# A helical minibinder against an ArsR-type helix-turn-helix protein

Target, an HTH ArsR-type domain-containing protein from an unclassified Candidatus Peregrinibacteria bacterium: MNILKRLFTSSARVKLMQLFLMNPDNEYFVRELTRVLNEQINSIRREVDNLKKIGLLTSRAKNRKKYFKLNASCLIYEELKNLFLKTMDAKDALIRKLSKLGEIEFILMSGVFLKKESPVDLLIVGTVDHSVIESFLDKEVDSRNPIRFSVMSKQDFLYRVDCNDMFVTKLLKDKSNIVGINKLTKQLSQFIS

Starting binder, 63 residues: NHYEELRNEAFKLYAIKSLFQGLDGKISADEAMRIFEDIRRRSKNKHVLEIAQFAYDIIKKNQ

Structure prediction before any mutation:
Amino acid sequence: MNILKRLFTSSARVKLMQLFLMNPDNEYFVRELTRVLNEQINSIRREVDNLKKIGLLTSRAKNRKKYFKLNASCLIYEELKNLFLKTMDAKDALIRKLSKLGEIEFILMSGVFLKKESPVDLLIVGTVDHSVIESFLDKEVDSRNPIRFSVMSKQDFLYRVDCNDMFVTKLLKDKSNIVGINKLTKQLSQFIS
Amino acid sequence: NHYEELRNEAFKLYAIKSLFQGLDGKISADEAMRIFEDIRRRSKNKHVLEIAQFAYDIIKKNQ
Repeated sequence: MNILKRLFTSSARVKLMQLFLMNPDNEYFVRELTRVLNEQINSIRREVDNLKKIGLLTSRAKNRKKYFKLNASCLIYEELKNLFLKTMDAKDALIRKLSKLGEIEFILMSGVFLKKESPVDLLIVGTVDHSVIESFLDKEVDSRNPIRFSVMSKQDFLYRVDCNDMFVTKLLKDKSNIVGINKLTKQLSQFIS
Repeated sequence: NHYEELRNEAFKLYAIKSLFQGLDGKISADEAMRIFEDIRRRSKNKHVLEIAQFAYDIIKKNQ
């Protein structure tokens, strides 16, 4: 039973809270949120307004758009953050298990794990056998559809970063994605702002 | 004291749950505010009292 759905009855609300609580420095406008979270615009509008009413989100005008951001001064911020972090323990366990399957330099989590649209669910950079990852995910993750993942070497990944490869660049620039392992922080500093 | 910590966490979660239920119309504003008042009567923990008052004020403002 998903405790978050029992406490918060809206899928859009849960997705919004997870996004903002896990990315406290990021700002988003409504149409961006509908795309990132795969929710209808009226649901997003309603739920960001609800989160503003409790002070969890603030908004400001920027470039003729209304941007929303987490308000870390909200009195219930720490309670909500801790609640959502408890649900992420399973994701951390998965990442740690993945890291034992080879010499892993970088892991990015998106797609089904975050309930959002993405080219892949996992990006894995390092020295690891594709079939080993596939067998592990089939056993460990209970999903209706196979987990979509990409595996590439450190050298290939960094080459694609240098060449502005569309696939890699889109994943790295999407601030809603979660980085589980990052041994490449120096090389990726242009995507951390 | 581990028992007191668990009790305080339960009060905080109950207040947060009741706040969202009140905002969603799952319980009335009056019922939500009575829950927060009950929490304030039953707890001596400062943070619990602050969260209950915070939730009360939000429901009252959004009636």

The binder was modelled with its first and third helices against the target. The site combined hydrophobic helical residues (Leu7, Phe8, Leu51 and Ile54) with Leu75 and Ile76 in a loop, and included the charged Arg13, Lys53 and Glu79. All structures and binding changes described here were predicted by computation, not observed in experiments.

Each design was built on and compared with the best one up to that point, called the parent sequence. Substitutions always refer to the binder.

## Around target Arg13 and Ile54

D24H replaced a helix 1 aspartate that formed a salt bridge with target Arg13. The variant was predicted to bind far worse and was dropped. No reliable binding pose emerged, probably because a mostly neutral histidine could not supply the negative charge that paired with the arginine.

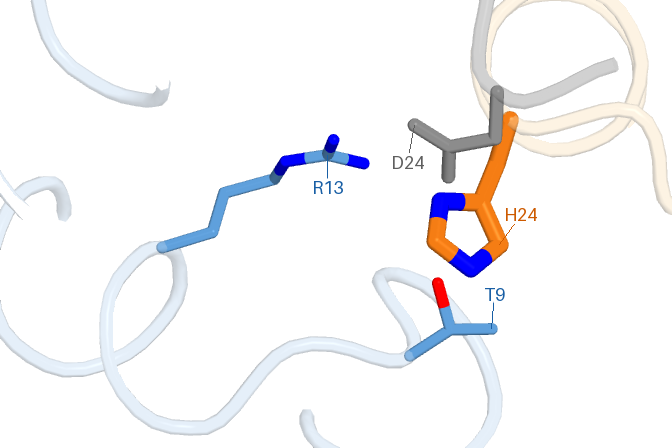
D24H near target Thr9 and Arg13, with the old side chain in gray, the new one in orange and target residues in blue. Here and below, any dashes link polar atoms that lie close in one sampled model; the description keeps to bonds found in a majority of the models.

L19E changed a helix 1 leucine that only grazed target Ile54 and Ile76. It behaved in the model as a severely compromised binder, with no convincing placement on the target. Although the leucine's contact was light, a carboxylate beside these hydrophobic residues may have lost water without gaining a partner.

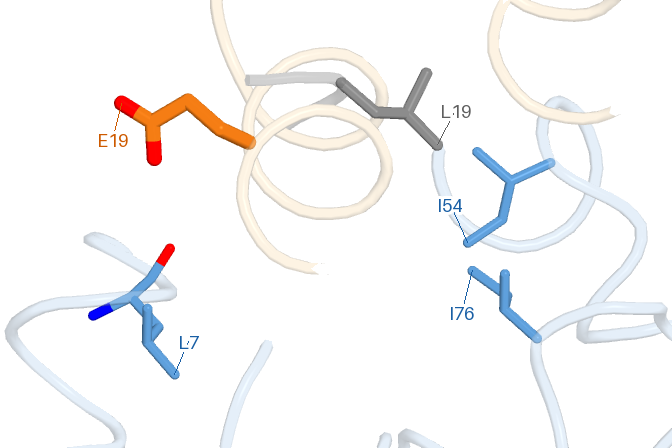
L19E laid onto the parent's pose, with target Leu7, Ile54 and Ile76.

F54R substituted the helix 3 phenylalanine that rested against target Leu75 and Ile76. The model expected binding to fall, and it could not place the binder with confidence. A flexible, charged arginine was presumably a poor replacement for a ring covering this nonpolar loop.

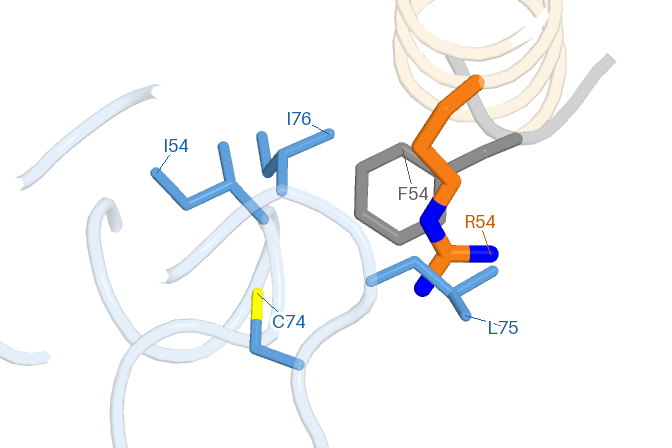
F54R with target Ile54, Cys74, Leu75 and Ile76.

F20Y added a hydroxyl to the helix 1 ring that nestled among target Phe8, Arg13, Leu51 and Ile54. Its predicted affinity trailed far behind that of the parent sequence, and the pose became uncertain. The pocket may have offered neither room nor a hydrogen-bond partner for the hydroxyl.

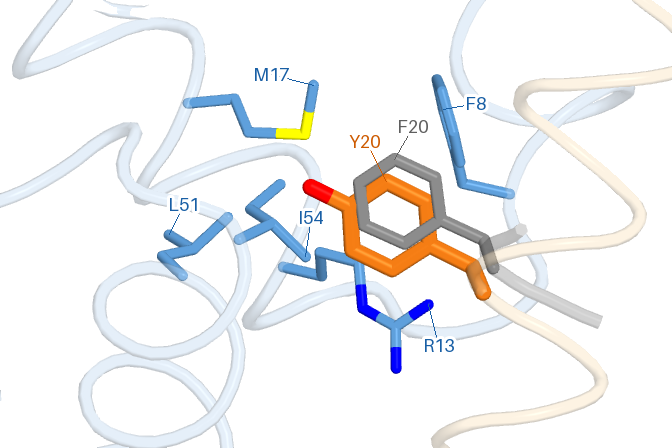
F20Y among target Phe8, Arg13, Met17, Leu51 and Ile54.

F20Y+I58P paired that tyrosine with a proline in helix 3, where binder Ile58 had leaned on target Ile54. Carrying both, the binder was greatly impaired in predicted binding and had no dependable pose. Proline tends to disrupt helices, but F20Y alone had already been very costly, so the proline's effect could not be judged.

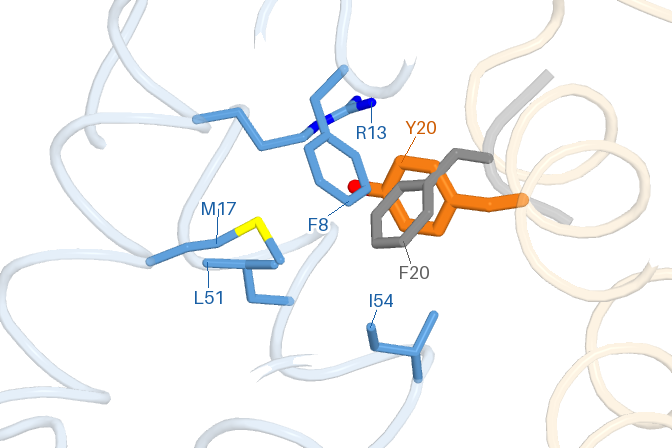
F20Y from the double variant, laid onto the parent's pose, with target Phe8, Arg13, Leu51 and Ile54.

F20N put a small amide in place of the same ring, between target Phe8, Arg13, Leu51 and Ile54. This variant was also dropped, with much weaker predicted binding and no settled pose. Asparagine probably left the pocket underfilled while, like tyrosine, bringing a polar group into largely nonpolar surroundings.

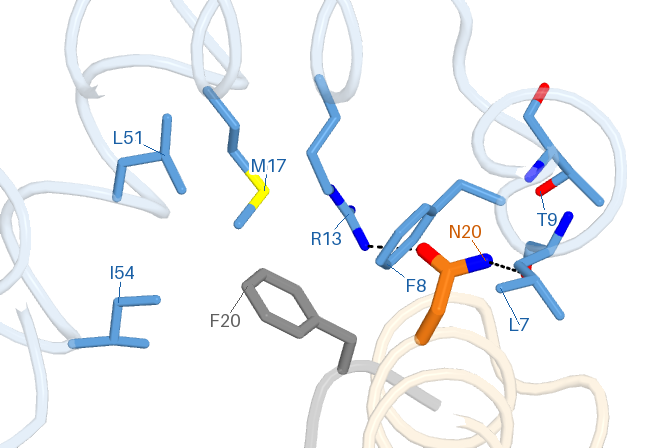
F20N with surrounding target residues, including Phe8, Arg13, Leu51 and Ile54.

## The Glu79 side and nearby binder positions

K12R exchanged the helix 1 lysine that formed a salt bridge with target Glu79. The design was modelled as roughly equivalent to the parent sequence and was not kept. Arginine preserved the bridge and also lay against Glu79. Elsewhere, binder Glu9 paired with target Lys86, while binder Ile51 lost touch with target Leu75. Either positive side chain appeared to serve here.

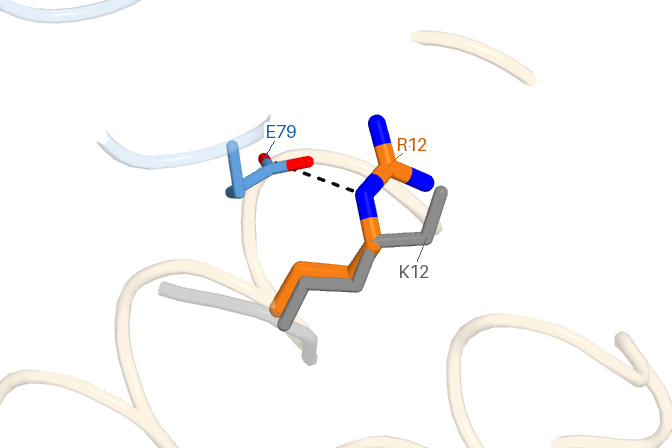
K12R beside target Glu79.

I16P altered a helix 1 isoleucine that sat against target Ile76 and Glu79. Binding was expected to fall sharply, and no trustworthy pose was found. Proline probably sacrificed that packing and, lacking a backbone NH, distorted the helix that also carried binder Phe20 and Asp24.

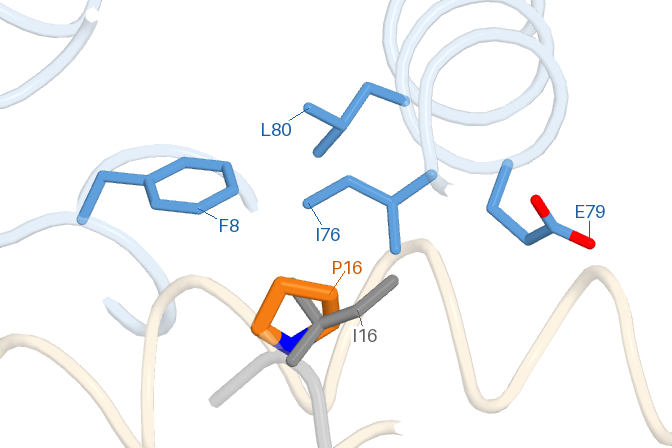
I16P laid onto the parent's pose, with target Phe8, Ile76, Glu79 and Leu80.

L49I changed a helix 3 leucine that had no persistent contact with the target. Its predicted affinity exceeded that of the parent sequence, and the substitution was carried forward into all later designs. The isoleucine made no lasting target contact either, so the contacts did not explain the gain. A shift in the binder's internal packing was one possibility.

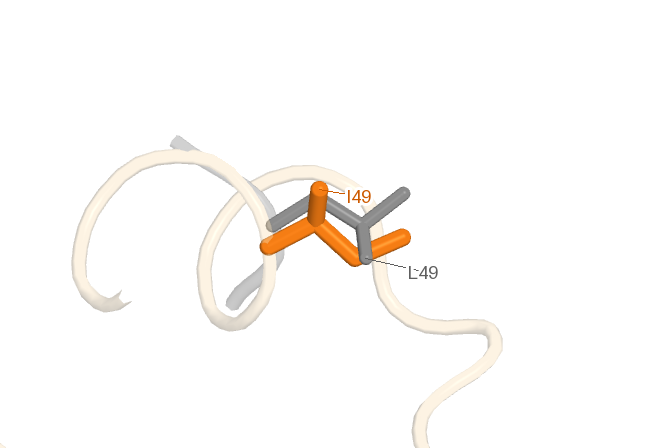
L49I, with no target residue near enough to be drawn.

## The interface margins and the Leu75–Ile76 loop

L23W enlarged a helix 1 leucine that only brushed target Ile54. With tryptophan there, the binder was far worse in predicted binding than the parent sequence, and its placement was unreliable. Leucine may have been a close fit in this space, leaving no room for an indole ring.

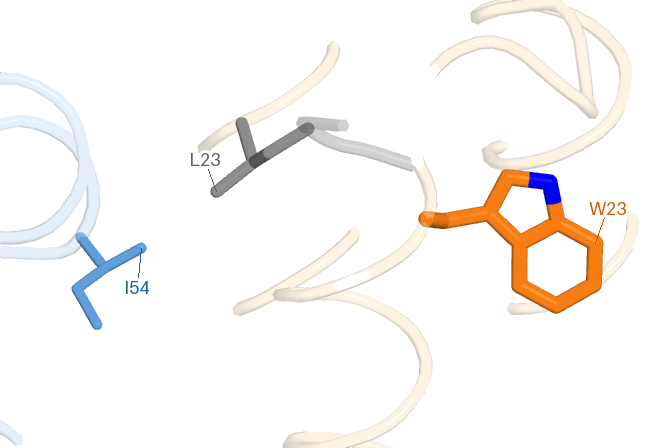
L23W laid onto the parent's pose, beside target Ile54.

I51H replaced the helix 3 isoleucine that contacted target Leu75, Ile76 and Glu79. The variant was predicted to bind worse and was set aside. The histidine still met Ile76 and Glu79 and formed a hydrogen bond to the latter, but no longer reached Leu75. Binder His47 lost its own hydrogen bond to Glu79, and binder Glu9 came close to that like-charged residue. The new bond thus seemed merely to replace an existing one, at the expense of nonpolar packing.

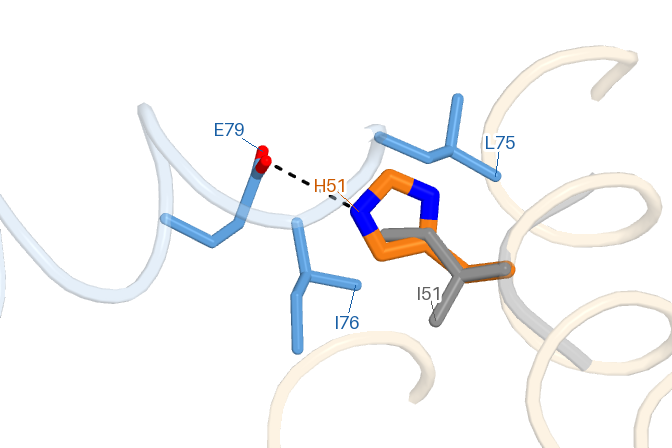
I51H with target Leu75, Ile76 and Glu79.

## Pocket and charged contacts across helices 1 and 3

D24E+M33L lengthened the acid that paired with target Arg13 and changed a helix 2 methionine with no regular target contact. The design behaved as a weaker binder in the model. Glutamate kept the salt bridge and packed against Arg13, while binder Leu33 stayed clear of the target. Binder Leu13 gained contact with target Leu83, but binder Phe20 lost target Leu51. The longer acid may have nudged the ring out of position, although an effect of M33L could not be excluded.

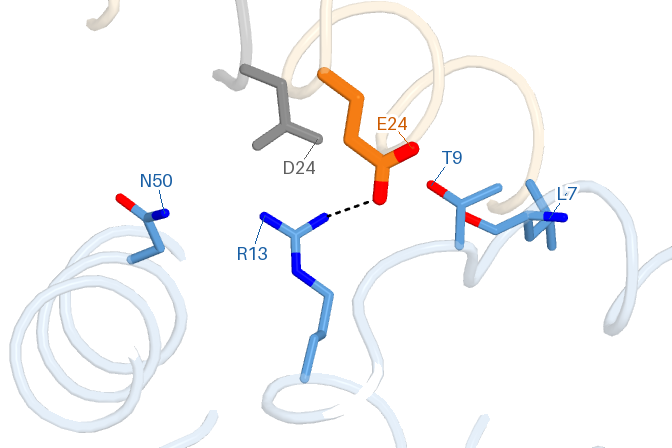
D24E with target Leu7, Thr9, Arg13 and Asn50.

F20L+K26R changed both the ring among target Phe8, Arg13, Leu51 and Ile54 and a loop lysine that hydrogen-bonded to target Thr9. The model expected a steep fall in binding and gave no credible pose. K26R was never tested alone, but the result was consistent with the earlier substitutions at binder position 20: the pocket seemed to need the size and shape of phenylalanine as well as its hydrophobicity.

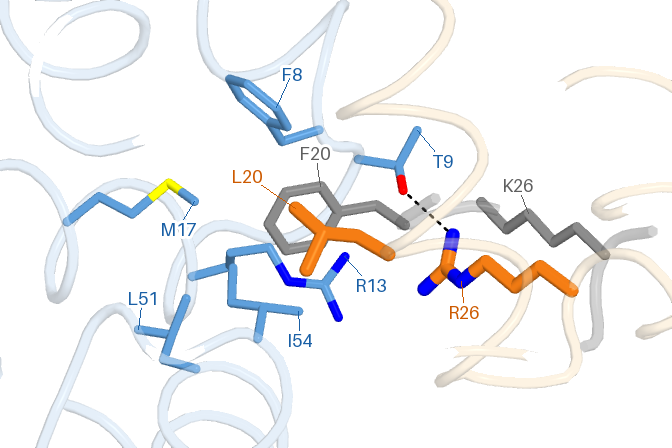
F20L+K26R with nearby target residues, including Phe8, Thr9, Arg13, Leu51 and Ile54.

I16R+L19H replaced two helix 1 residues, which in this parent lay against target Glu79 and lightly touched target Ile54, respectively. Predicted affinity was far below that of the parent sequence, with no well-defined pose. As with I16P and L19E, the loss of aliphatic side chains from the binding face was a plausible cause, though the two effects could not be separated.

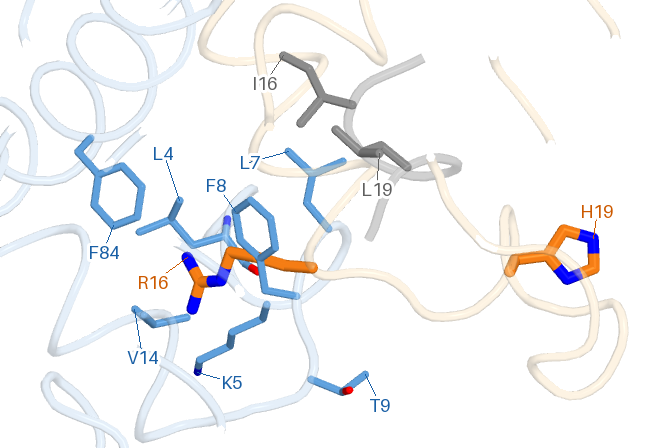
I16R+L19H laid onto the parent's pose, with target residues including Leu7, Phe8, Val14 and Phe84.

K12E+K17Q changed two helix 1 lysines, the first packed against and salt-bridged to target Glu79 and the second resting on target Leu7. Carrying the pair, the binder was impaired in predicted binding. Binder Gln17 kept the Leu7 contact, whereas binder Glu12 put a negative charge near Glu79. Repulsion in place of attraction was the likeliest reason, in keeping with the neutral result for K12R, although K17Q may have contributed.

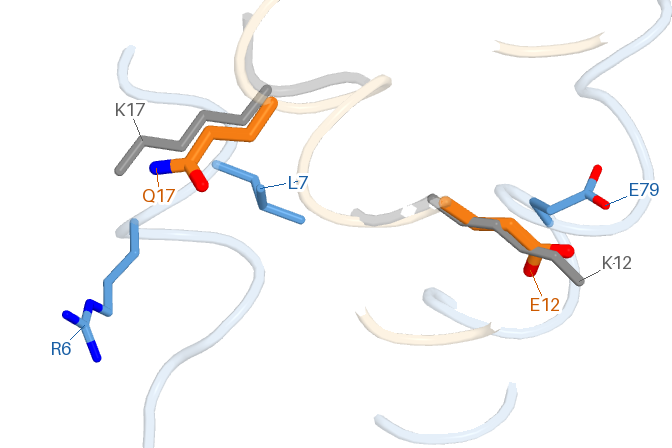
K12E+K17Q with target Arg6, Leu7 and Glu79.

L23S+I51L shrank the helix 1 leucine that skimmed target Ile54 and reshaped the helix 3 isoleucine on target Leu75, Ile76 and Glu79. The variant was dropped, as it was predicted to bind far worse and could not be placed reliably. Serine may have removed useful nonpolar bulk, or leucine's different branching may have fitted the target loop poorly. Neither was tested alone.

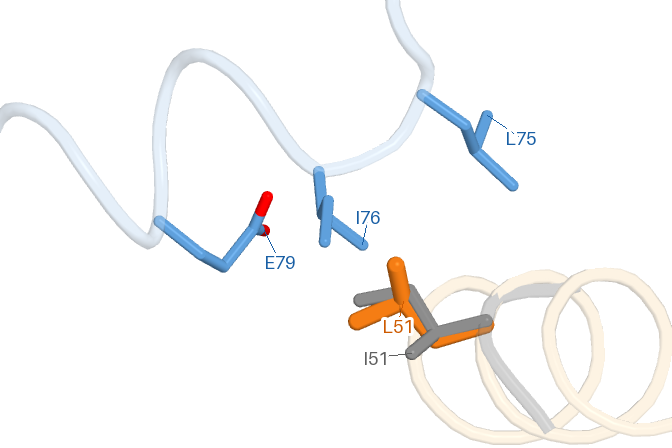
I51L from the double variant, laid onto the parent's pose, with target Leu75, Ile76 and Glu79.

H47R+E50Q changed two helix 3 residues, a histidine hydrogen-bonded to target Glu79 and a glutamate in glancing contact with target Leu75. The design behaved as an improved binder in the model and became the parent sequence. Binder Arg47 formed a salt bridge with Glu79 and a hydrogen bond to the Leu75 backbone, while binder Gln50 settled against Leu75. Binder Ile16 also reached target Leu80, and binder Lys12 no longer packed against Glu79 but kept its salt bridge. Adding a positive charge and removing a negative one probably suited this acidic, partly hydrophobic edge, though neither substitution could be credited alone.

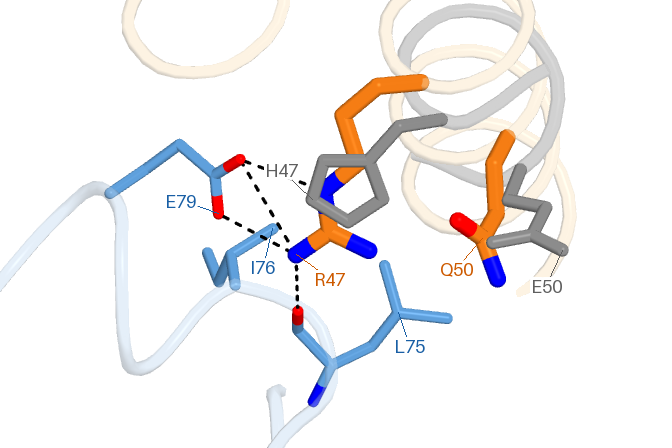
H47R+E50Q with target Leu75, Ile76 and Glu79.

## The resulting interface

The best design overall carried H47R+L49I+E50Q. It was predicted to bind far better than the starting binder, with a confidently modelled interface.

Final binder: NHYEELRNEAFKLYAIKSLFQGLDGKISADEAMRIFEDIRRRSKNKRVIQIAQFAYDIIKKNQ

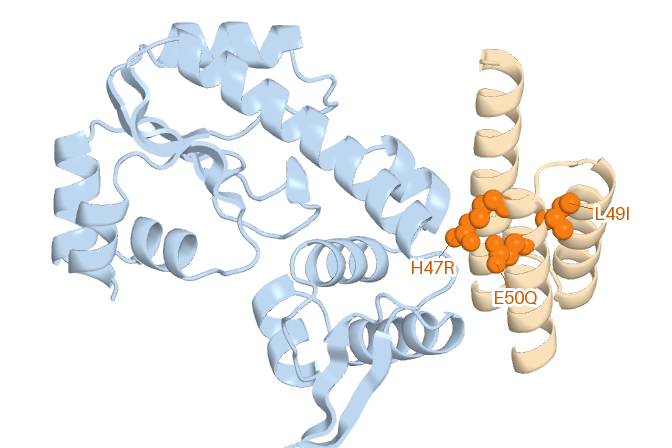
The whole final complex, with the target in pale blue, the binder in pale orange and side chains that differ from the start as orange spheres.

The predictions favored a hydrophobic center with complementary charges on either side. On helix 1, they favored Phe20 in the pocket formed by target Phe8, Arg13, Leu51 and Ile54, supported by aliphatic Ile16, Leu19 and Leu23. On helix 3, binder Ile51 and Phe54 covered the target's Leu75–Ile76 loop, and binder Ile58 met target Ile54. Isoleucine was preferred to leucine at binder position 49, for reasons that remained unclear.

Target Arg13 was best served by aspartate at binder position 24. Target Glu79 favored positive partners: lysine or arginine at binder position 12, and Arg47 together with neutral Gln50 beside target Leu75. The predictions argued against polar or charged groups in the hydrophobic center, proline in the binding helices, tryptophan at binder position 23, an acid facing target Glu79, and even conservative replacements for binder Phe20.